Designing a minibinder against an archaeal RNA-processing protein

Target, an RNA-processing protein from Archaea: MDYMRIPLNRVAVLIGKDGEVKKKIEERADIKLEVNSATGEVRIDDSESEKPLEAYSARNVVRAIGRGFSPEVAFLLFSEDYFFHEINIKDYSGRSKNRLHLIKGRLIGTGGKARRTIEELADVHLSISGHYVAIIGQMENLEAAKKGIEMLLTGSNHSTVYRYLERKRKELKMARLGLV

Starting binder: DDDDPMDFKEFTKDEFTEFLLWILGWDPDTQGDEAKEIVNILGPKGASKLMTLADDDDAAEKFLRNKGLSKGQARNLRIKAKEFKKENPQLFQ

A model of the two together, with the target as the first chain:
């Protein structure tokens, strides 16, 4: 039985209309979820689950919903091919509220363009919410996105990051086709 | 806290430059020097004054023109400052 907390403004998304998201997670992972709407606390009881791998993955599904992913995207984490990673922006901004917001602005870009470009080039899903950047993707894609985001966090220009991600996309395509 | 507003009075020159690049959608490599020039023209209280005036088109443009920005610079910056404030109300008190 595990405990975690998600932001209060994400509780309704985790539960879903008529409880449908919560129910889907419970059925998919053969677990019991208890969600406290007042505190954002989530209890996961997997003690009697006949689906231990899915029950383990359900923790990351709940965490991803808490980080701002839609349930549909978070459900990818039930697949063995998809991974979840998060980066604490405060590790780069320190205690400065202005630096936190400026860094988030760099990651999102005007009208969300930077976020969408990184998602497209790296073939991942991104969420920038609170003081976290969260990534969902297949392992090689996720590692490329993580590196590109870390380059932005340490001050590299967007053009430099996009060139890196374009190169990685070509390399991954060649590897997938078996070419050397 | 994520919900804390920005403090436009406490920008360093580098932070104000980065803020301008962000709200204008400018490339640091090709437009960084122009952003720095605007920061120098507007001075240490320029961000605070601009964002205070952002909802008043005439006052914002007059402020920027009186500081010495060209007509094109003032219009572009005023429009982008207003859009930023509308899109990011949580960053203002």
């Amino acid at each position: 039985m595990d405990y975690m907390r998600i932001p209060l403004n994400r509780v309704a998304v985790l539960i879903g209309k008529d409880g449908e998201v919560k129910k889907k997670i419970e059925e998919r992972a053969d677990i019991k979820l208890e969600v406290n709407s007042a505190t954002g606390e989530v209890r996961i009881d997997d003690s009697e689950s006949e689906k231990p791998l899915e029950a383990y993955s359900a923790r990351n599904v709940v965490r991803a919903i808490g980080r701002g992913f839609s349930p549909e995207v978070a459900f990818l984490l039930f697949s063995e091919d998809y991974f979840f990673h998060e980066i604490n922006i405060k590790d780069y901004s320190g205690r400065s509220k202005n630096r936190l917001h400026l860094i988030k602005g760099r990651l999102i870009g005007t009208g969300g363009k930077a976020r969408r470009t990184i998602e497209e080039l790296a073939d991942v899903h991104l969420s920038i919410s609170g003081h976290y950047v969260a990534i969902i993707g297949q392992m090689e894609n996720l590692e490329a996105a993580k590196k590109g985001i870390e380059m932005l966090l340490t001050g590299s220009n967007h053009s430099t990051v996009y060139r890196y991600l374009e190169r990685k996309r070509k390399e991954l395509k060649m590897a997938r086709l078996g070419l050397v | 806290d994520d919900d804390d507003p920005m403090d436009f009075k406490e920008f360093t020159k580098d932070e104000f430059t980065e803020f301008l690049l962000w709200i204008l959608g400018w490339d640091p490599d090709t437009q960084g020097d122009e952003a720095k020039e605007i920061v120098n023209i507007l001075g240490p209280k320029g961000a605070s004054k601009l964002m205070t005036l952002a909802d008043d088109d005439d006052a914002a443009e007059k402020f920027l023109r009186n500081k010495g920005l060209s007509k094109g610079q003032a219009r572009n910056l005023r429009i982008k400052a207003k859009e930023f404030k509308k899109e990011n109300p949580q960053l203002f008190q």

All structures and effects on binding described here were computed, not measured, and reflect how favorably each predicted interface was judged.

Step 1. With the binder substitution E10D, the complex was predicted to be about as tightly bound as the starting design. E10 lay in a loop and only grazed the target's N98, and D10 did the same. Aspartate keeps the negative charge of glutamate on a side chain one methylene group shorter. With so marginal a contact, the lost reach probably had little to affect. The starting design remained the best design so far.

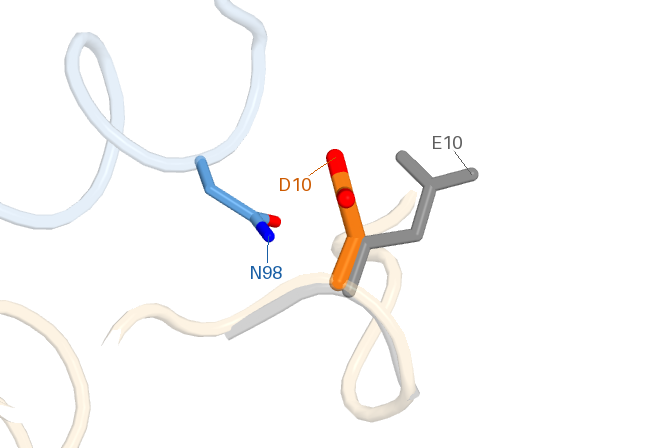
E10D in the binder beside target N98, with the old side chain in gray, the new one in orange and the target residue in blue. The close-ups each come from a single predicted structure, whose polar contacts are dashed; a bond that most other predictions lack is treated as absent in the text.

Step 2. In the D14A variant, predicted recognition of the target was essentially intact. Position 14 belonged to the binder's helix 1, and neither aspartate nor alanine made a lasting contact with the target from there. Replacing a carboxylate side chain with a methyl group is a considerable chemical change, but this charge apparently had no partner to lose. The substitution was not kept.

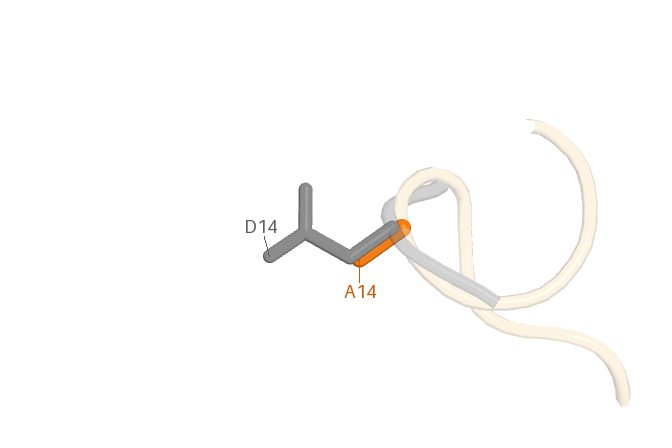
D14A in the binder, with no target residue near enough to be drawn.

Step 3. The substitution E15A amounted to a downgrade in predicted binding. E15, the next residue along the binder's helix 1, rested against the target's L102, whereas A15 hardly reached it. Although glutamate ends in a charge, the methylene groups leading to that charge can lie against a hydrophobic neighbor such as leucine. Cutting them away probably left part of L102 uncovered, so side-chain length seemed to matter here. E15 was retained.

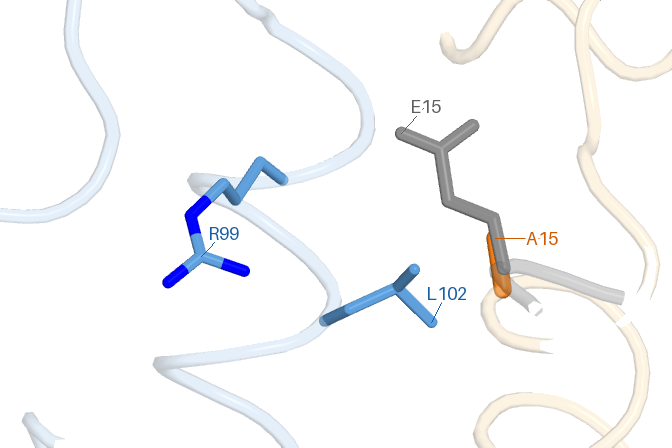
E15A in the binder, shown with target R99 and L102.

Step 4. With F19V, the modelled complex seemed more loosely bound than the best design so far. The binder's F19, also in helix 1, lay against the target's L102, and V19 still did so. The partner was thus unchanged, and any explanation had to lie in the quality of the fit. Valine offers less hydrophobic surface than a phenyl ring, and its branching close to the backbone suits a helix less well; either could have contributed. The binder kept F19.

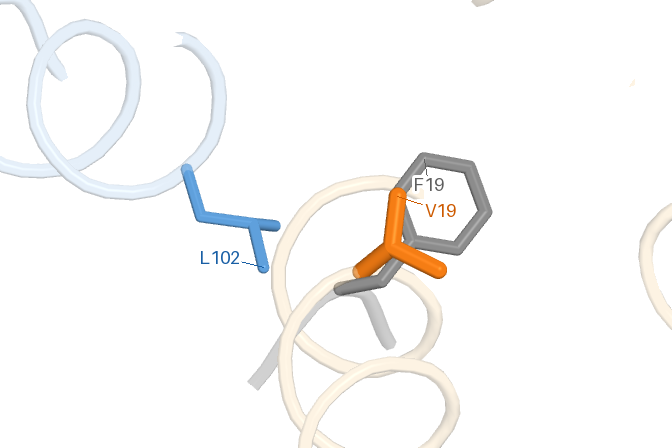
F19V in the binder, next to target L102.

Step 5. In the M6G variant, predicted recognition of the target was far poorer. From the binder's N-terminal loop, M6 had nestled against both H101 and L102 of the target. The variant could not be placed on the target with any certainty, so its contacts could not be described. Methionine is long, pliable and nonpolar, well suited to fitting between a ring and a branched hydrocarbon. Glycine removes that side chain and frees the backbone, so the loop plausibly lost an anchor and became more mobile at once. M6 stayed.

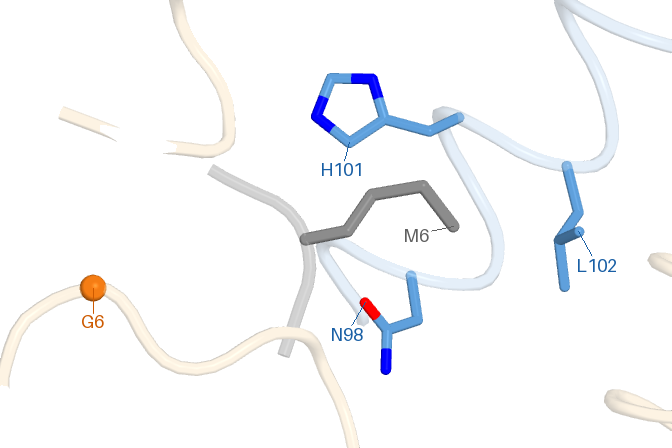
M6G in the binder, with the variant laid onto the earlier design's pose and target N98, H101 and L102 drawn.

Step 6. The substitution P28E counted as an upgrade to predicted binding. In the binder's helix 2, P28 had simply leaned on the target's N157. E28 preserved that contact, formed a salt bridge with the target's R106, and lay against the target's H158, hydrogen bonding to both its backbone and its side chain. Proline's compact ring has no polar group to offer, whereas glutamate extends a carboxylate that can pair with arginine and accept hydrogen bonds. This new polar network was the likely source of the gain, although no single bond in it was tested alone. The P28E variant became the best design so far.

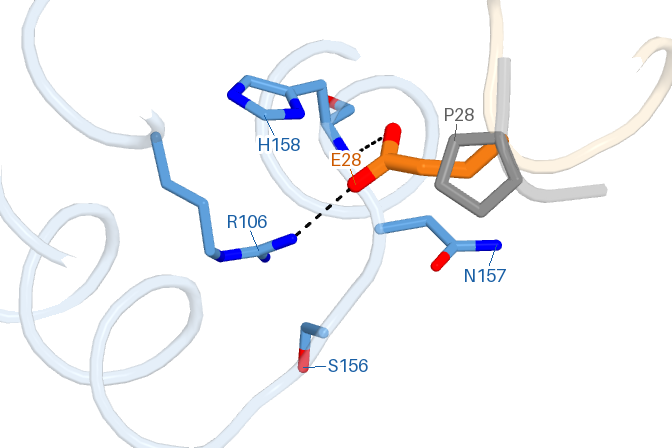
P28E in the binder, shown with target R106, S156, N157 and H158.

Step 7. With D14A, now made in the design carrying E28, the complex was computed to be about as tightly bound as without it. As in step 2, neither the old nor the new side chain at this helix 1 position engaged the target consistently. Obtaining the same result in both backgrounds strengthened the inference that the binder's D14 contributed little to the interface. The substitution was again set aside.

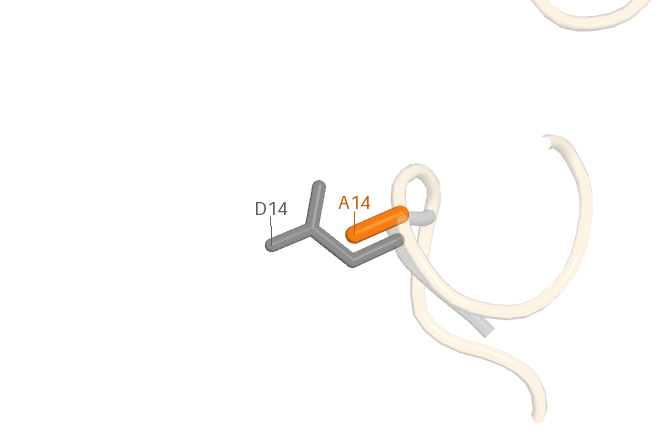
D14A in the binder, with no target residue within drawing range.

Step 8. In the D29E variant, modelled recognition of the target was much the same. In the best design so far, D29 in the binder's helix 2 hydrogen bonded to the target's N157 and S159. The longer E29 kept the bond to S159, lost the one to N157 and reached the target's R163 to form a salt bridge. The gain and the loss may have roughly cancelled, a reminder that a new salt bridge has to be weighed against whatever it displaces. D29 was retained.

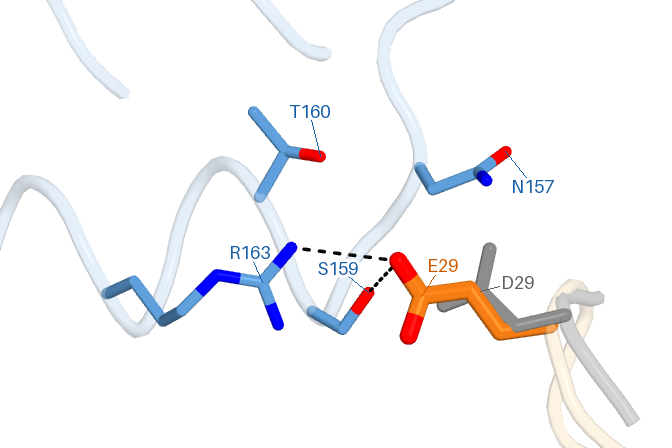
D29E in the binder, shown with target N157, S159, T160 and R163.

Step 9. The substitution L21F represented an upgrade in computed binding. L21, in the binder's helix 1, only brushed the target's T110, and F21 did no more, so the contacts did not explain the result. The larger aromatic side chain might have steadied the binder's own fold near the interface, but that was conjecture. L21F was carried forward, and the best design so far now contained both F21 and E28.

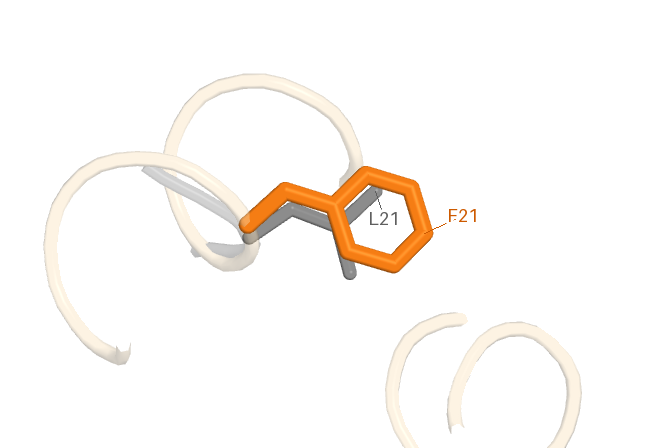
L21F in the binder, with no target residue close enough to appear.

Step 10. With G32Q, the predicted complex seemed about as tightly bound as the best design so far. Neither G32 nor Q32, in the binder's helix 2, held a persistent contact with the target. Elsewhere, the binder's D2 came to rest against the target's H131, without evident benefit. Glutamine generally favors a helix more than glycine does, but any such stabilization did not show in the outcome. The substitution was not adopted.

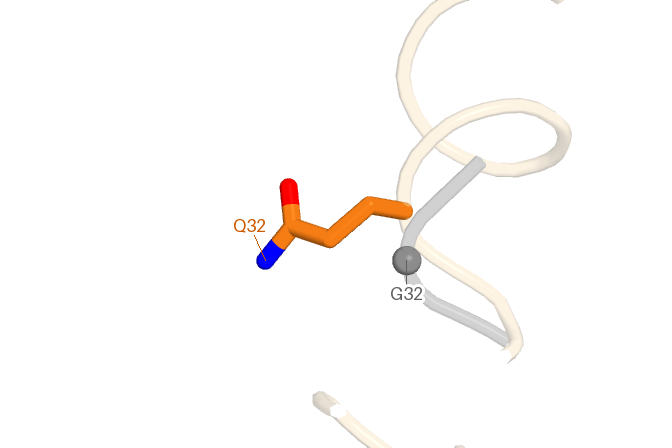
G32Q in the binder, with no target residue near enough to be shown.

Step 11. In the A60T variant, recognition of the target was predicted to be largely unchanged. Position 60 lay in the binder's helix 4 and had no stable partner on the target before or after the substitution. Threonine adds a hydroxyl group and some bulk, but from this position it apparently had nothing on the target to bond with or to crowd. A60 was left in place.

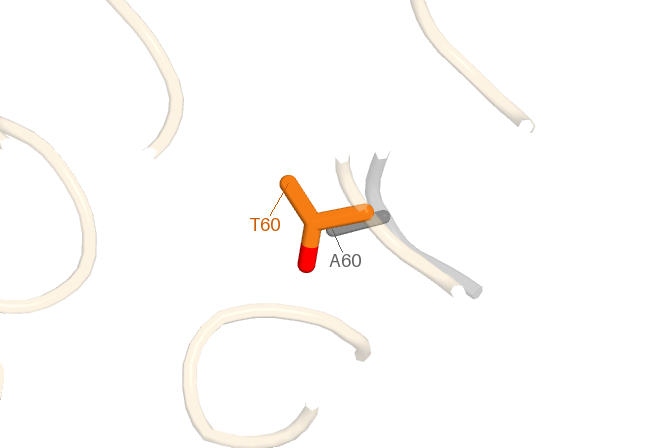
A60T in the binder, with all target residues too distant to be drawn.

Step 12. The substitution D7T came out as a downgrade to modelled binding. D7, in the binder's N-terminal loop, made a backbone hydrogen bond to the target's N98. T7 kept it and gained a further hydrogen bond to the same residue, so the contacts alone did not account for the decline. One possibility was the lost negative charge, since N98 is flanked in the target by the basic K97 and R99. Another was that a branched side chain suited the loop's shape less well. The binder kept D7.

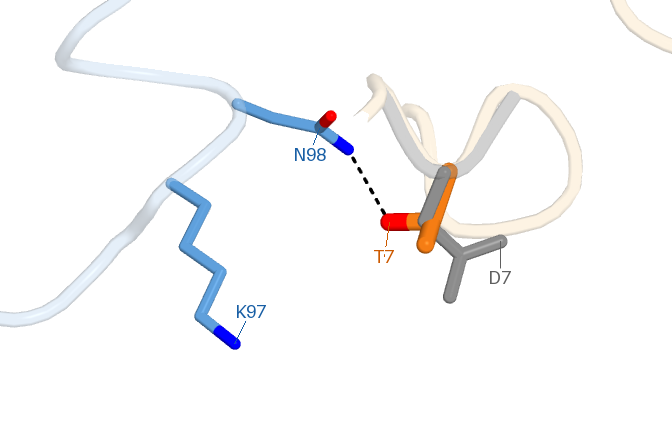
D7T in the binder, beside target K97 and N98.

Step 13. With E18F, the complex was predicted to be far more loosely bound. In the best design so far, E18 in the binder's helix 1 formed a salt bridge with the target's R106, whereas F18 made only glancing contact with that arginine. An aromatic ring can stack against arginine when the geometry allows, but no such close fit appeared here. The large loss suggested that R106 needed an acidic partner at position 18, even with the binder's E28 also present. E18 was retained.

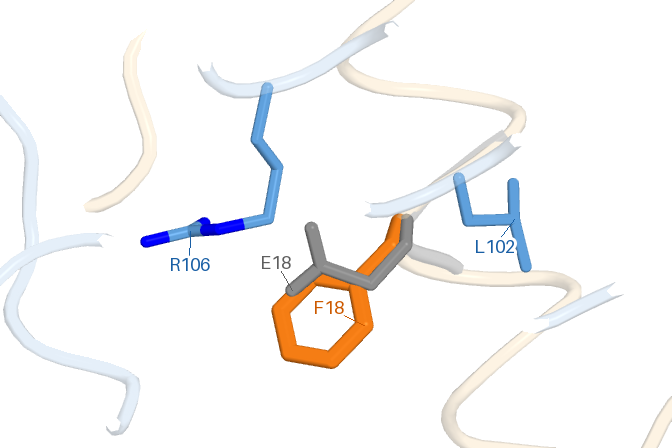
E18F in the binder, shown with target L102 and R106.

Step 14. In the D2E variant, computed recognition of the target stayed about level. D2, in the loop near the binder's N-terminus, sat against the target's G130, and E2 sat against the same residue. Both the charge and the contact were conserved, and a position so near the end of the chain could probably accommodate the extra methylene group easily. The best design so far was unchanged.

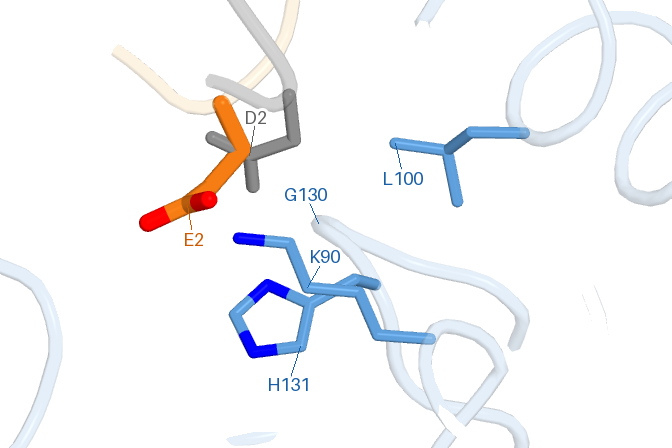
D2E in the binder, shown with target K90, L100, G130 and H131.

Step 15. The substitution L24F was a downgrade to expected binding. Both L24 and F24, at the end of the binder's helix 1, merely skimmed the target's T110. A salt bridge appeared elsewhere, between the binder's D4 and the target's K97, so the contacts offered no reason for the decline. The rigid ring may have fitted poorly within the binder. The same exchange had helped at position 21, which showed how strongly its effect depended on location. L24 stayed.

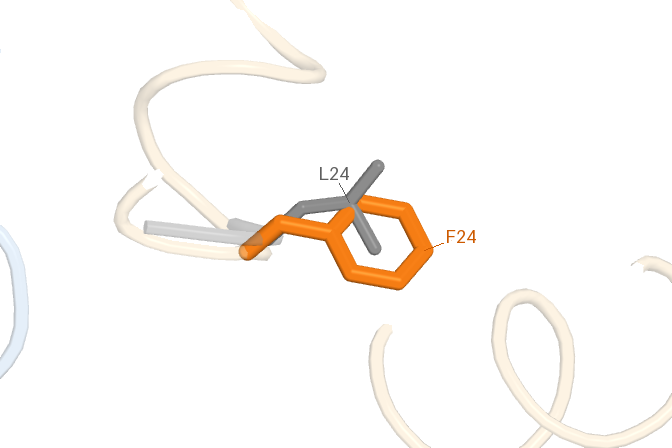
L24F in the binder, with no target residue close enough to be included.

Step 16. With D58E, the modelled complex seemed just about as tightly bound. Position 58, in the binder's helix 4, formed no sustained contact with the target as either aspartate or glutamate. Lengthening an acidic side chain there presumably altered nothing that the target encountered, in keeping with the result at nearby position 60. The substitution was not carried forward.

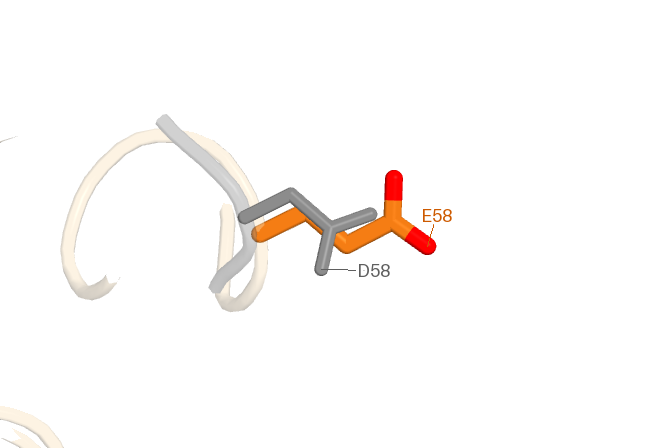
D58E in the binder, with no target residue lying near enough to draw.

The best design overall carried P28E and L21F, and its predicted binding was far better than that of the starting design, with an interface modelled with confidence.

Final binder: DDDDPMDFKEFTKDEFTEFLFWILGWDEDTQGDEAKEIVNILGPKGASKLMTLADDDDAAEKFLRNKGLSKGQARNLRIKAKEFKKENPQLFQ

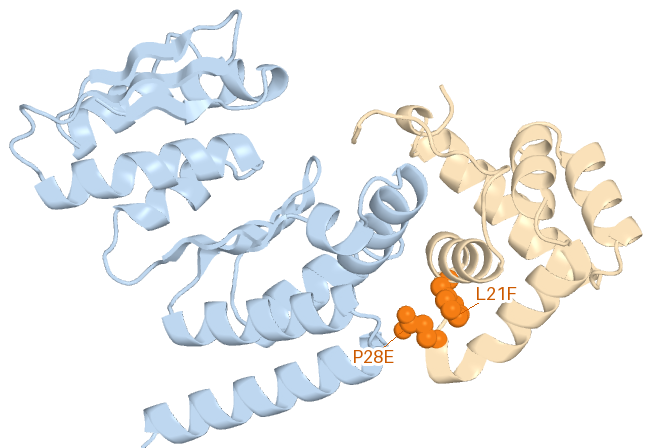
The whole final complex, with the target in pale blue, the binder in pale orange and the side chains that differ from the start, F21 and E28, as orange spheres.

Taken together, the predictions favored a binder that covered the target's helical patch at H101, L102 and G105 with ample nonpolar surface. The binder supplied this through a long hydrophobic side chain at M6, the hydrocarbon stem of E15 and an aromatic ring at F19. Its W22 and L91 also lay on this patch, and its F11 on the target's N98, although none of these was varied. Backbone hydrogen bonds tied the binder's D4 to the target's H101, its D7 to the target's N98, and its W22 and G25 to the target's T110.

Beside that patch, the predictions favored acidic side chains. Glutamates at binder positions 18 and 28 paired with the target's R106, and E28 also hydrogen bonded to the target's H158. At binder position 29, either aspartate or glutamate served near the target's S159. Phenylalanine was preferred to leucine at binder position 21, for reasons the contacts did not reveal, while the substitutions tried at positions 2, 10, 14, 32, 58 and 60 made little difference. The changes to avoid in the binder, on these predictions, were above all stripping the side chain from M6 and exchanging the charge of E18 for an aromatic ring, followed by shrinking E15 or F19, placing threonine at position 7 and placing phenylalanine at position 24.